A phenylalanine on a loop, just past a run of closely spaced cysteines, marked the place where both chains of this antibody Fv met their target, a cysteine-rich VLP domain-containing protein from Eubacteriales. Every structure here was predicted, and every verdict on binding was computed from those models rather than measured.

Target: MNVCKRCLLSRMSAEAFQNIKENIELIPDEKKADEALYKKRLEICTECDCLINGMCSKCGCFVEMRAAFAVSRCPHENKLW

Starting Fv: VH: QVQLVQSGAEVKKPGASVKVSCKASGYDIYLDYIHWVRQAPGQGLEWMGYIHPGKDSTKYHQNFKDRVTMTRDTSISTAYMELSRLRSDDTAVYYCARQSFEHPLHNILDYWGQGTTVTVSS VL: DIVMSQSPSSLSASVGDRVTITCKSSQSLLLPDFGRYGLAWYQQKPGKSPKLLIYWAYILFSGVPDRFSGSGSGTDFTLTISSLQPEDFATYYCQQYYDPPTFGQGTKLEIK

Backbone model:
């Protein structure tokens, strides 16, 4: 079992991340997190112990996808973002 | 609140077609896959395929690929499944189910429609 | 297609019992790039649609009581209800994530 703590999917698998990237591009501009918000959310996730293999252990979701949607909130009980 | 509401029951003759609708509310249908799963009377669950409404891309199980068409109208947040050349063994409850955009690579079906009973009889 | 086999096919139990239902796949459900098992559990009551209980083999879906838990690895998985409640009498299905997704044949849990 390959474990990469605090690793984004984009660092682990270019092929899988391409699918995520395509889905992010489909988000309507008014619903998409702006670049600064997105970057800030990912910086928080890459310092979180819950990020394993590009996925948050709280929701089992890819953080690079969840963070891209403006109204999304961190699934951690402490709401880190 | 995520909700999938399907069209009403249908009674069809062999050889006809049926088109089931699935209207989504509480989320943006554009981003999430919609799967179609059926259940024959007293039987288990059988996956038929999915559509990604935003990409308008589909995948069909081999058993249905020649007879099923999955479409959508994102302007009214609705997905459709049409099954043609109906046979008596197509009698089943047909469900739509959502795969959240947060799980785009994996077939996790978090919310299901109420089901649509399709009866095919002579 | 990956075949999912559930046991038992049916089960009678009393309120308060600890219940286990097993699911076996014809091949490993490990997704090696993610270190997780691609398996979900659903509950279906008569005349109702399935409801997601557990995904990624172990994660409770939102709103699911913590008396439900998932365990297992490889090809062998278990759904456990730690203290059976009246509303838990239903049919339970496992589902694997590879393409095409497939379901177990179901386990009917009945009141004793």
């Amino acid at each position: 079992m390959n474990v990469c703590k605090r690793c984004l999917l984009s660092r682990m698998s270019a092929e899988a991340f391409q699918n995520i990237k395509e889905n992010i591009e489909l988000i309507p501009d008014e619903k998409k997190a702006d670049e600064a918000l997105y970057k800030k959310r990912l910086e928080i996730c890459t310092e979180c112990d819950c990020l394993i293999n590009g996925m948050c252990s709280k929701c089992g979701c890819f953080v690079e996808m969840r963070a891209a949607f403006a109204v999304s909130r961190c699934p951690h009980e402490n709401k880190l973002w | 609140q995520v909700q999938l509401v399907q069209s009403g029951a249908e009674v069809k003759k062999p050889g006809a077609s049926v088109k089931v609708s699935c209207k989504a509310s509480g989320y943006d249908i554009y981003l999430d896959y919609i799967h179609w799963v059926r259940q024959a009377p007293g039987q288990g669950l059988e996956w038929m395929g999915y559509i990604h409404p935003g990409k308008d891309s589909t995948k069909y199980h081999q058993n249905f690929k020649d007879r099923v068409t999955m479409t959508r109208d994102t302007s009214i947040s609705t997905a459709y499944m049409e099954l043609s050349r109906l046979r008596s063994d197509d009698t089943a409850v047909y469900y739509c189910a959502r795969q959240s955009f947060e799980h785009p690579l994996h077939n996790i079906l978090d919310y299901w429609g109420q089901g649509t009973t399709v009866t095919v009889s002579s | 297609d990956i075949v999912m086999s559930q046991s038992p096919s049916s089960l009678s139990a009393s309120v308060g019992d600890r219940v286990t239902i097993t699911c076996k796949s014809s091949q490993s459900l490990l997704l090696p790039d993610f270190g997780r098992y691609g398996l979900a559990w659903y509950q279906q009551k008569p005349g109702k649609s399935p409801k997601l209980l557990i995904y990624w083999a172990y994660i409770l879906f939102s709103g699911v009581p913590d008396r439900f838990s998932g365990s297992g690895s490889g090809t062998d998985f278990t759904l456990t209800i730690s203290s059976l409640q009246p509303e838990d009498f239903a049919t339970y299905y496992c589902q694997q994530y590879y393409d095409p997704p497939t379901f177990g044949q179901g386990t009917k849990l009945e009141i004793k």

Numbering runs sequentially along each chain, with no antibody scheme. Binder residues carry VH or VL, and unprefixed residues belong to the target.

That phenylalanine, F62, lay against VH L105, VH H106 and VL F34. Nearby, the backbone of C59 and G60 made hydrogen bonds with VL Y55, VL W56 and VH H103. On the helices, VH L31 met L26 and VH F101 met M65, both also reaching the loop residue F69. Salt bridges joined VH D28 to K31 and VH E102 to R66.

## Mutant 1: CDR-H3 and L2

VH H106→V with VL I59→H left predicted binding about the same. The short valine lost the histidine's contact with F62, while VL position 59 only skimmed the cysteine loop either way. New packing of VH Y30 against P28 and VH L105 against I20 may have compensated. The starting Fv remained the working design.

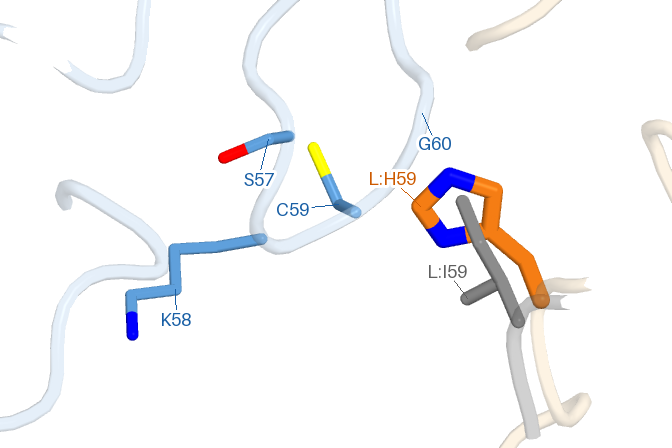
VL I59→H beside S57 through G60, with the old side chain gray, the new one orange and target residues blue. Each close-up shows one of several predicted models, with close polar atoms joined by dashes; the text counts only contacts that most of the models share.

## Mutant 2: four polar replacements

For VH K55→N, VH F101→D, VL F34→T and VL I59→N, the predicted effect was strongly negative. The complex could not be modelled reliably, so the new contacts were unknown. The two phenylalanines had covered M65, F69, M55 and F62, greasy surfaces that small polar groups would probably suit poorly, though no single change could be blamed.

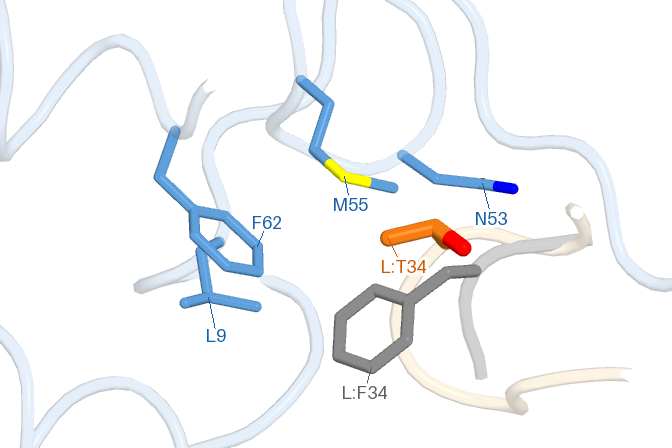
VL F34→T near M55 and F62, with the mutant superimposed on the earlier design's pose.

## Mutant 3: CDR-H2 and H3

Pairing VH S57→I with VH F101→W was predicted to be neutral. VH position 57 made no lasting contact before or after. The larger indole kept M65 and F69 and added R66, but VH E102 stopped packing against that arginine, which suggested an even trade.

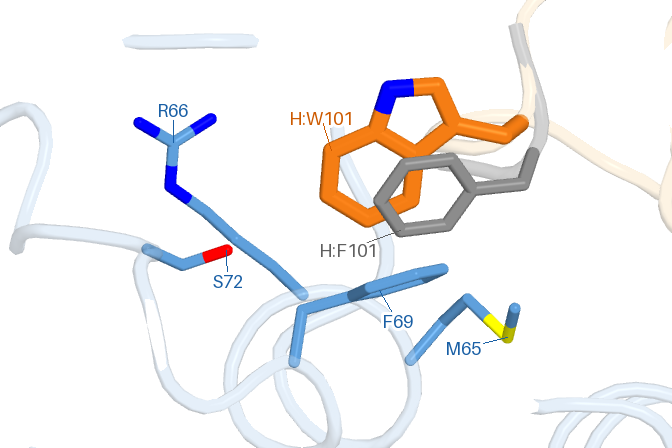
VH F101→W with M65, R66 and F69.

## Mutant 4: CDR-H1

VH D28→Q and VH L31→V made little difference to predicted binding. Glutamine gave up the K31 salt bridge and rested against P28. Valine held L26 and I27 but fell short of F69, and VH F101 lost M65. The charge pair with K31 was apparently dispensable.

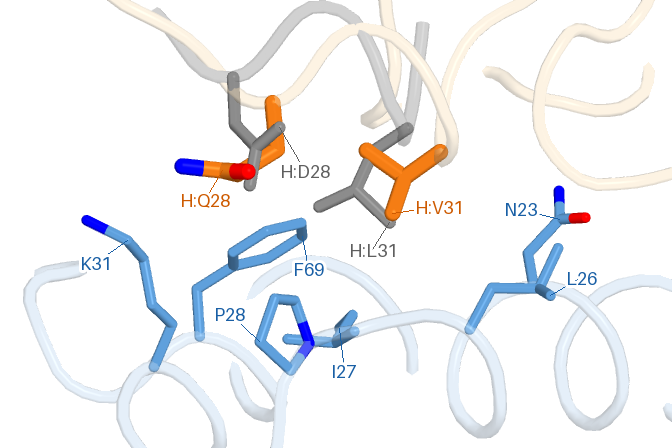
VH L31→V and VH D28→Q near L26, I27, P28, K31 and F69.

## Mutant 5: CDR-H3, L1 and L2

Together, VH P104→Y, VL Y37→R, VL W56→Y and VL I59→L were predicted to impair binding. No trustworthy arrangement of the complex emerged. The proline had sat against I20, and the tryptophan had covered M55 and G60 while bonding to the G60 backbone; the other two residues were peripheral. Crowding near I20 and loss of the indole were both plausible causes.

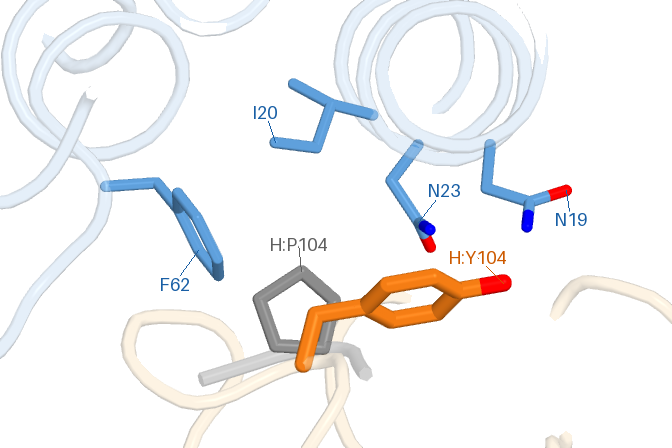
VH P104→Y among N19, I20, N23 and F62.

## Mutant 6: across the VH loops

The predicted effect of VH D28→N, VH L31→Y, VH G54→N and VH H106→L was negative, and the Fv's placement became uncertain. The original residues had touched K31, L26, I27, F69 and F62. Since earlier mutants had tolerated losing the K31 bridge or the histidine's contact with F62, added bulk near L26 was a reasonable, unproven suspect.

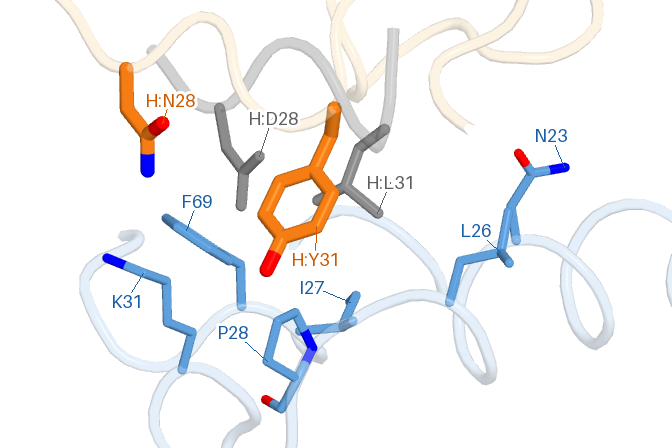
VH L31→Y and VH D28→N beside L26, I27, P28 and K31.

## Mutant 7: VH position 105

VH L105→E alone had no appreciable predicted effect. Leucine had touched A16, N19 and F62, whereas glutamate kept only N19, and VH E102 picked up C61. Tolerance of a charge suggested that this position was partly open to solvent.

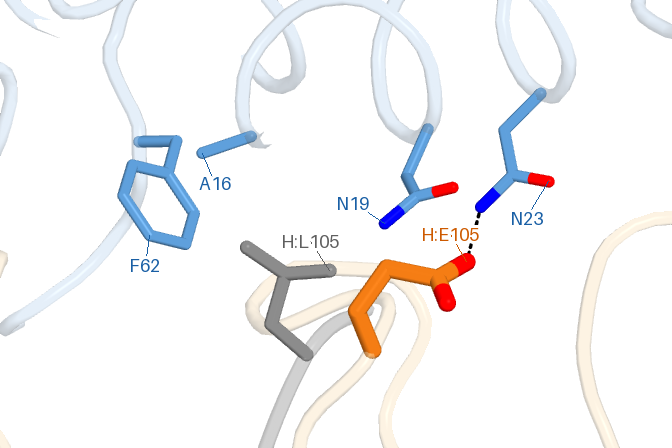
VH L105→E with A16, N19 and F62.

## Mutant 8: VL position 33

With VL D33→E, predicted binding held steady. Aspartate had grazed M12 and N53, and the extra methylene added only a glancing approach to M1. The same charge stayed at the rim without a firm partner.

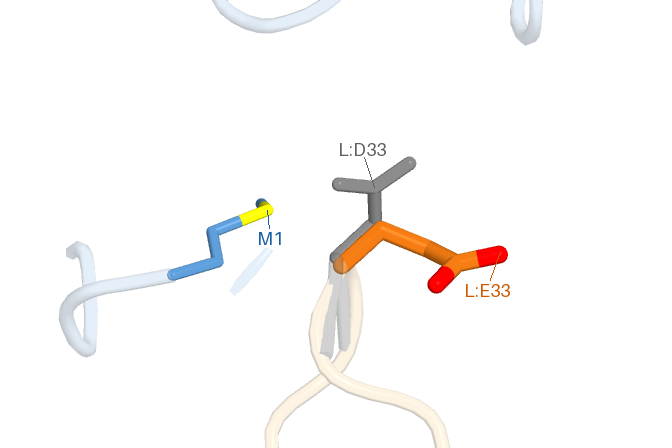
VL D33→E next to M1.

## Mutant 9: VH 105 and the VL rim

VH L105→W, VL P32→L, VL D33→S and VL I59→L were predicted neither to improve nor to impair binding. Tryptophan kept the leucine's partners and added L9 and I20, while the three VL residues made only faint contacts. As with glutamate, the amount of surface covered by VH position 105 seemed to matter little.

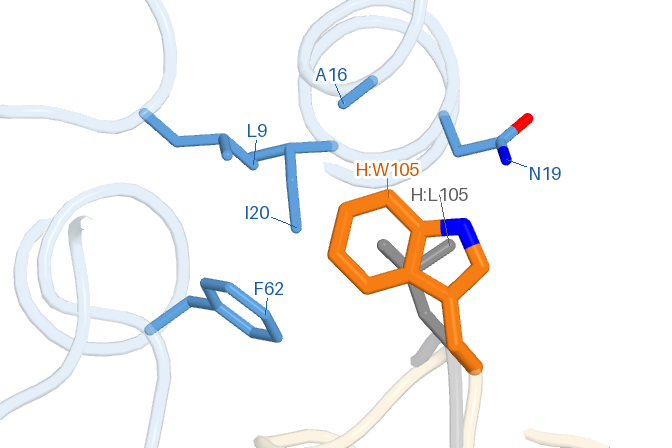
VH L105→W among L9, A16, N19, I20 and F62.

## Mutant 10: CDR-H3 and two VL loops

The combination of VH E102→Y, VH H103→S, VL P32→N and VL W56→S was predicted to impair binding, and it gave no dependable model of the interface. The R66 salt bridge was no longer possible. Perhaps more seriously, histidine and tryptophan had both packed against G60 and bonded to its backbone, and two serines were probably too short to stand in for them.

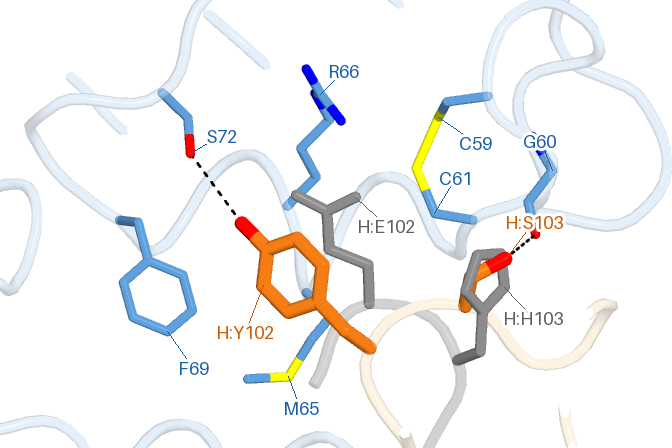
VH E102→Y and VH H103→S near G60, C61 and R66.

## Mutant 11: along CDR-H3

Predicted binding was essentially unchanged by VH F101→W, VH E102→L, VH L105→P and VL P32→S. Leucine lost the salt bridge but lay against C61 and R66, and its backbone bonded to that of F62. Tryptophan again reached R66. Proline surrendered A16 and F62 and merely brushed N19, as serine did M1. Gains and losses may have cancelled.

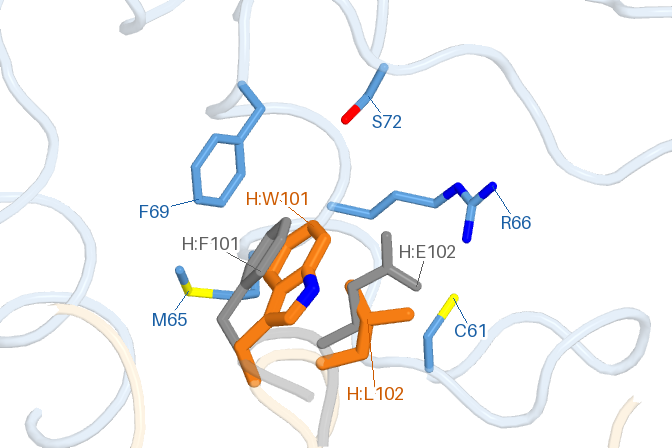
VH E102→L and VH F101→W with C61, M65, R66 and F69.

## Mutant 12: VH positions 103 and 104

VH H103→L plus VH P104→A had a neutral predicted effect. Leucine could not replace the histidine's hydrogen bond to G60, alanine lost I20, and VL W56 also let go of G60. Meanwhile VH L105 took up I20 and VL Y55 settled against G60. Those shifts hardly explained such tolerance, but the G60 hydrogen bonds were evidently not essential in the model.

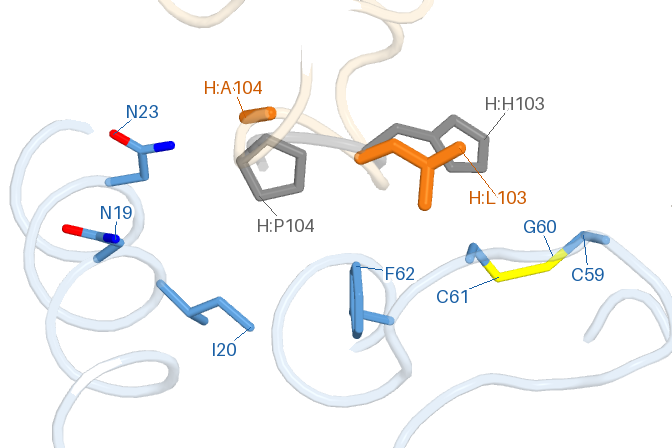
VH H103→L and VH P104→A beside I20, G60, C61 and F62.

## Mutant 13: VL positions 33 and 36

VL D33→L and VL R36→F left predicted binding where it was. Leucine found V3, and phenylalanine kept the arginine's contact with M55 while adding S57. This extra hydrophobic contact brought no net benefit, and the working design was still the starting Fv.

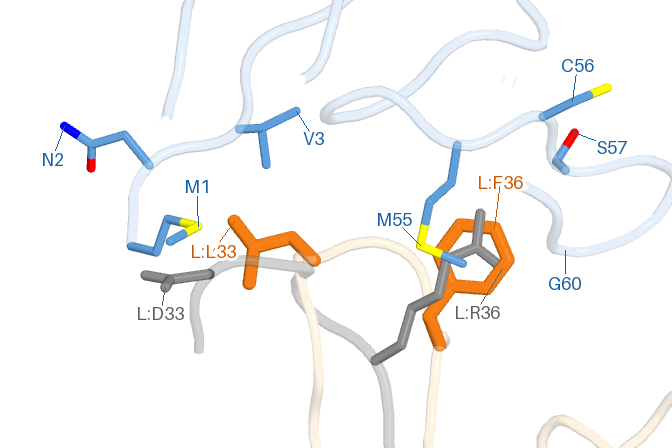
VL R36→F and VL D33→L near V3, M55 and S57.

## Mutant 14: VH position 102

On its own, VH E102→L was predicted to improve binding, and it entered the working design. Leucine still packed against R66, although the salt bridge was gone, as was the one between VH D28 and K31. Arginine offers an aliphatic stem as well as a charge, and leucine may have covered it without the cost of stripping water from a carboxylate. The accompanying changes in mutant 11 had presumably masked this benefit.

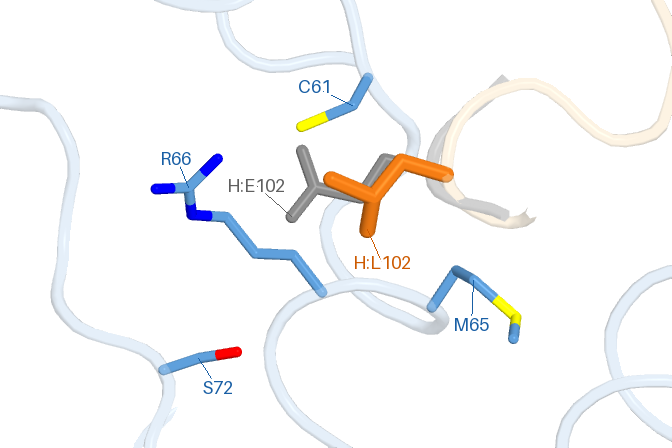
VH E102→L with C61, M65 and R66.

## Mutant 15: VH 106 and VL 35

For VH H106→F with VL G35→Q, the predicted effect was positive, and both were carried forward. Phenylalanine took over the contact with F62, offering a less polar ring. Where glycine had scarcely reached N53, glutamine bonded to the M1 backbone and packed against N2, V3 and N53.

The neighbours adjusted too: VL R36 gained hydrogen bonds to the backbone of I52 and M55, and a backbone bond to N53 passed from VL F34 to VL D33. The new contacts clustered in CDR-L1, but neither change was tested alone.

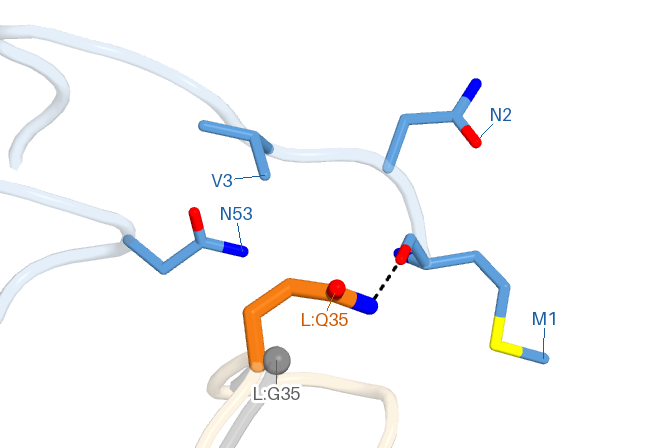
VL G35→Q among M1, N2, V3 and N53.

## Mutant 16: VL positions 34 and 36

VL F34→Y with VL R36→M was predicted to impair binding, so the working design stood. Tyrosine kept M55 and F62 and added M1 and N53. Methionine, lacking arginine's donor groups, lost the bonds to I52 and M55, and VL Q35 lost its M1 bond and V3 contact. Disruption of this network probably outweighed gains elsewhere, including a salt bridge from VH K55 to E22.

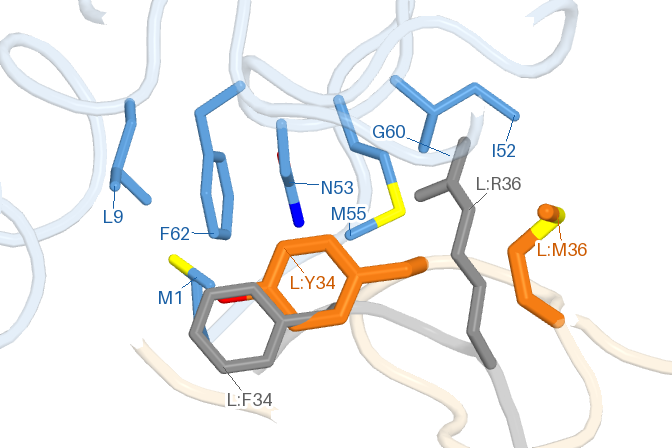
VL F34→Y and VL R36→M near M1, I52, N53, M55 and F62.

## Mutant 17: CDR-H2 and L1

VH H52→Y, VH G54→A, VL D33→E and VL F34→Y were together predicted to improve binding, and all four were kept. The histidine's initial bond to N23 had by then faded to a slight contact; tyrosine restored it and leaned on L26, as did the new alanine methyl. VH Y33 also bonded to N23, and VH K55 formed a salt bridge with E22.

The two VL replacements kept their predecessors' contacts with N53, M55 and F62. That pointed to CDR-H2 as the source of the gain, and to the arginine's removal as the trouble in mutant 16, without proving either.

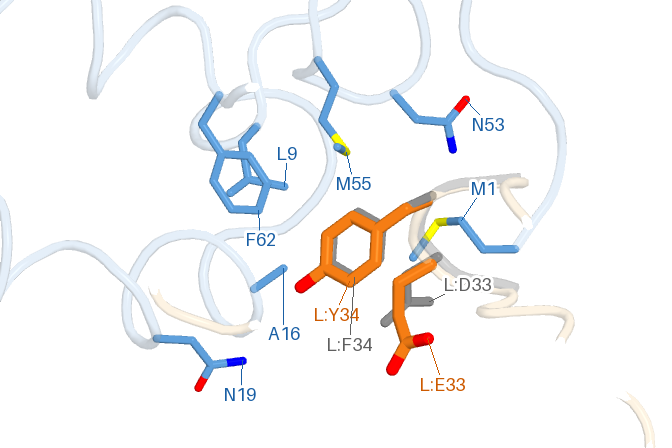
VL F34→Y and VL D33→E with N53, M55 and F62.

## The final design

Mutant 17 was the best of the run, with predicted binding far better than at the start. It carried VH H52→Y, VH G54→A, VH E102→L and VH H106→F, together with VL D33→E, VL F34→Y and VL G35→Q, and its interface was modelled with confidence.

Final Fv: VH: QVQLVQSGAEVKKPGASVKVSCKASGYDIYLDYIHWVRQAPGQGLEWMGYIYPAKDSTKYHQNFKDRVTMTRDTSISTAYMELSRLRSDDTAVYYCARQSFLHPLFNILDYWGQGTTVTVSS VL: DIVMSQSPSSLSASVGDRVTITCKSSQSLLLPEYQRYGLAWYQQKPGKSPKLLIYWAYILFSGVPDRFSGSGSGTDFTLTISSLQPEDFATYYCQQYYDPPTFGQGTKLEIK

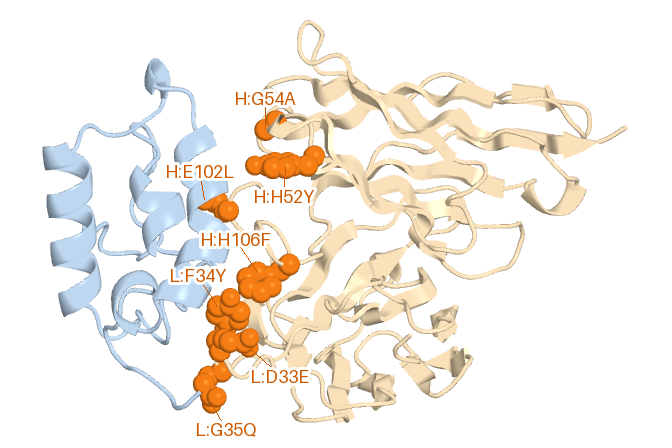
The whole final complex, with the target pale blue, the binder pale orange and side chains that differ from the start as orange spheres.

## What the target wanted

The predictions favored nonpolar cover across the site: an aliphatic residue at VH 31 against L26 and I27, an aromatic at VH 101 over M65 and F69, and rings at VL 34 and VH 106 around F62. Leucine at VH 102 against R66 was the only improvement traced to a single change. Neither starting salt bridge was needed, and VH 105 accepted very different side chains.

Around this core, the favored designs made hydrogen bonds, many to the target's backbone. Glutamine at VL 35 reached M1, arginine at VL 36 held I52 and M55, and VL Y55 and VL W56 lined C59 and G60. On the helix, tyrosine at VH 52 and alanine at VH 54 engaged N23 and L26.

The warnings all came from combined changes and so remained tentative. The predictions disfavored small polar replacements for the rings at VH 101 and VL 34, or at VH 103 and VL 56, and sets that put a bulky tyrosine at VH 31 or VH 104. They also argued against removing VL R36 once its backbone hydrogen bonds had formed.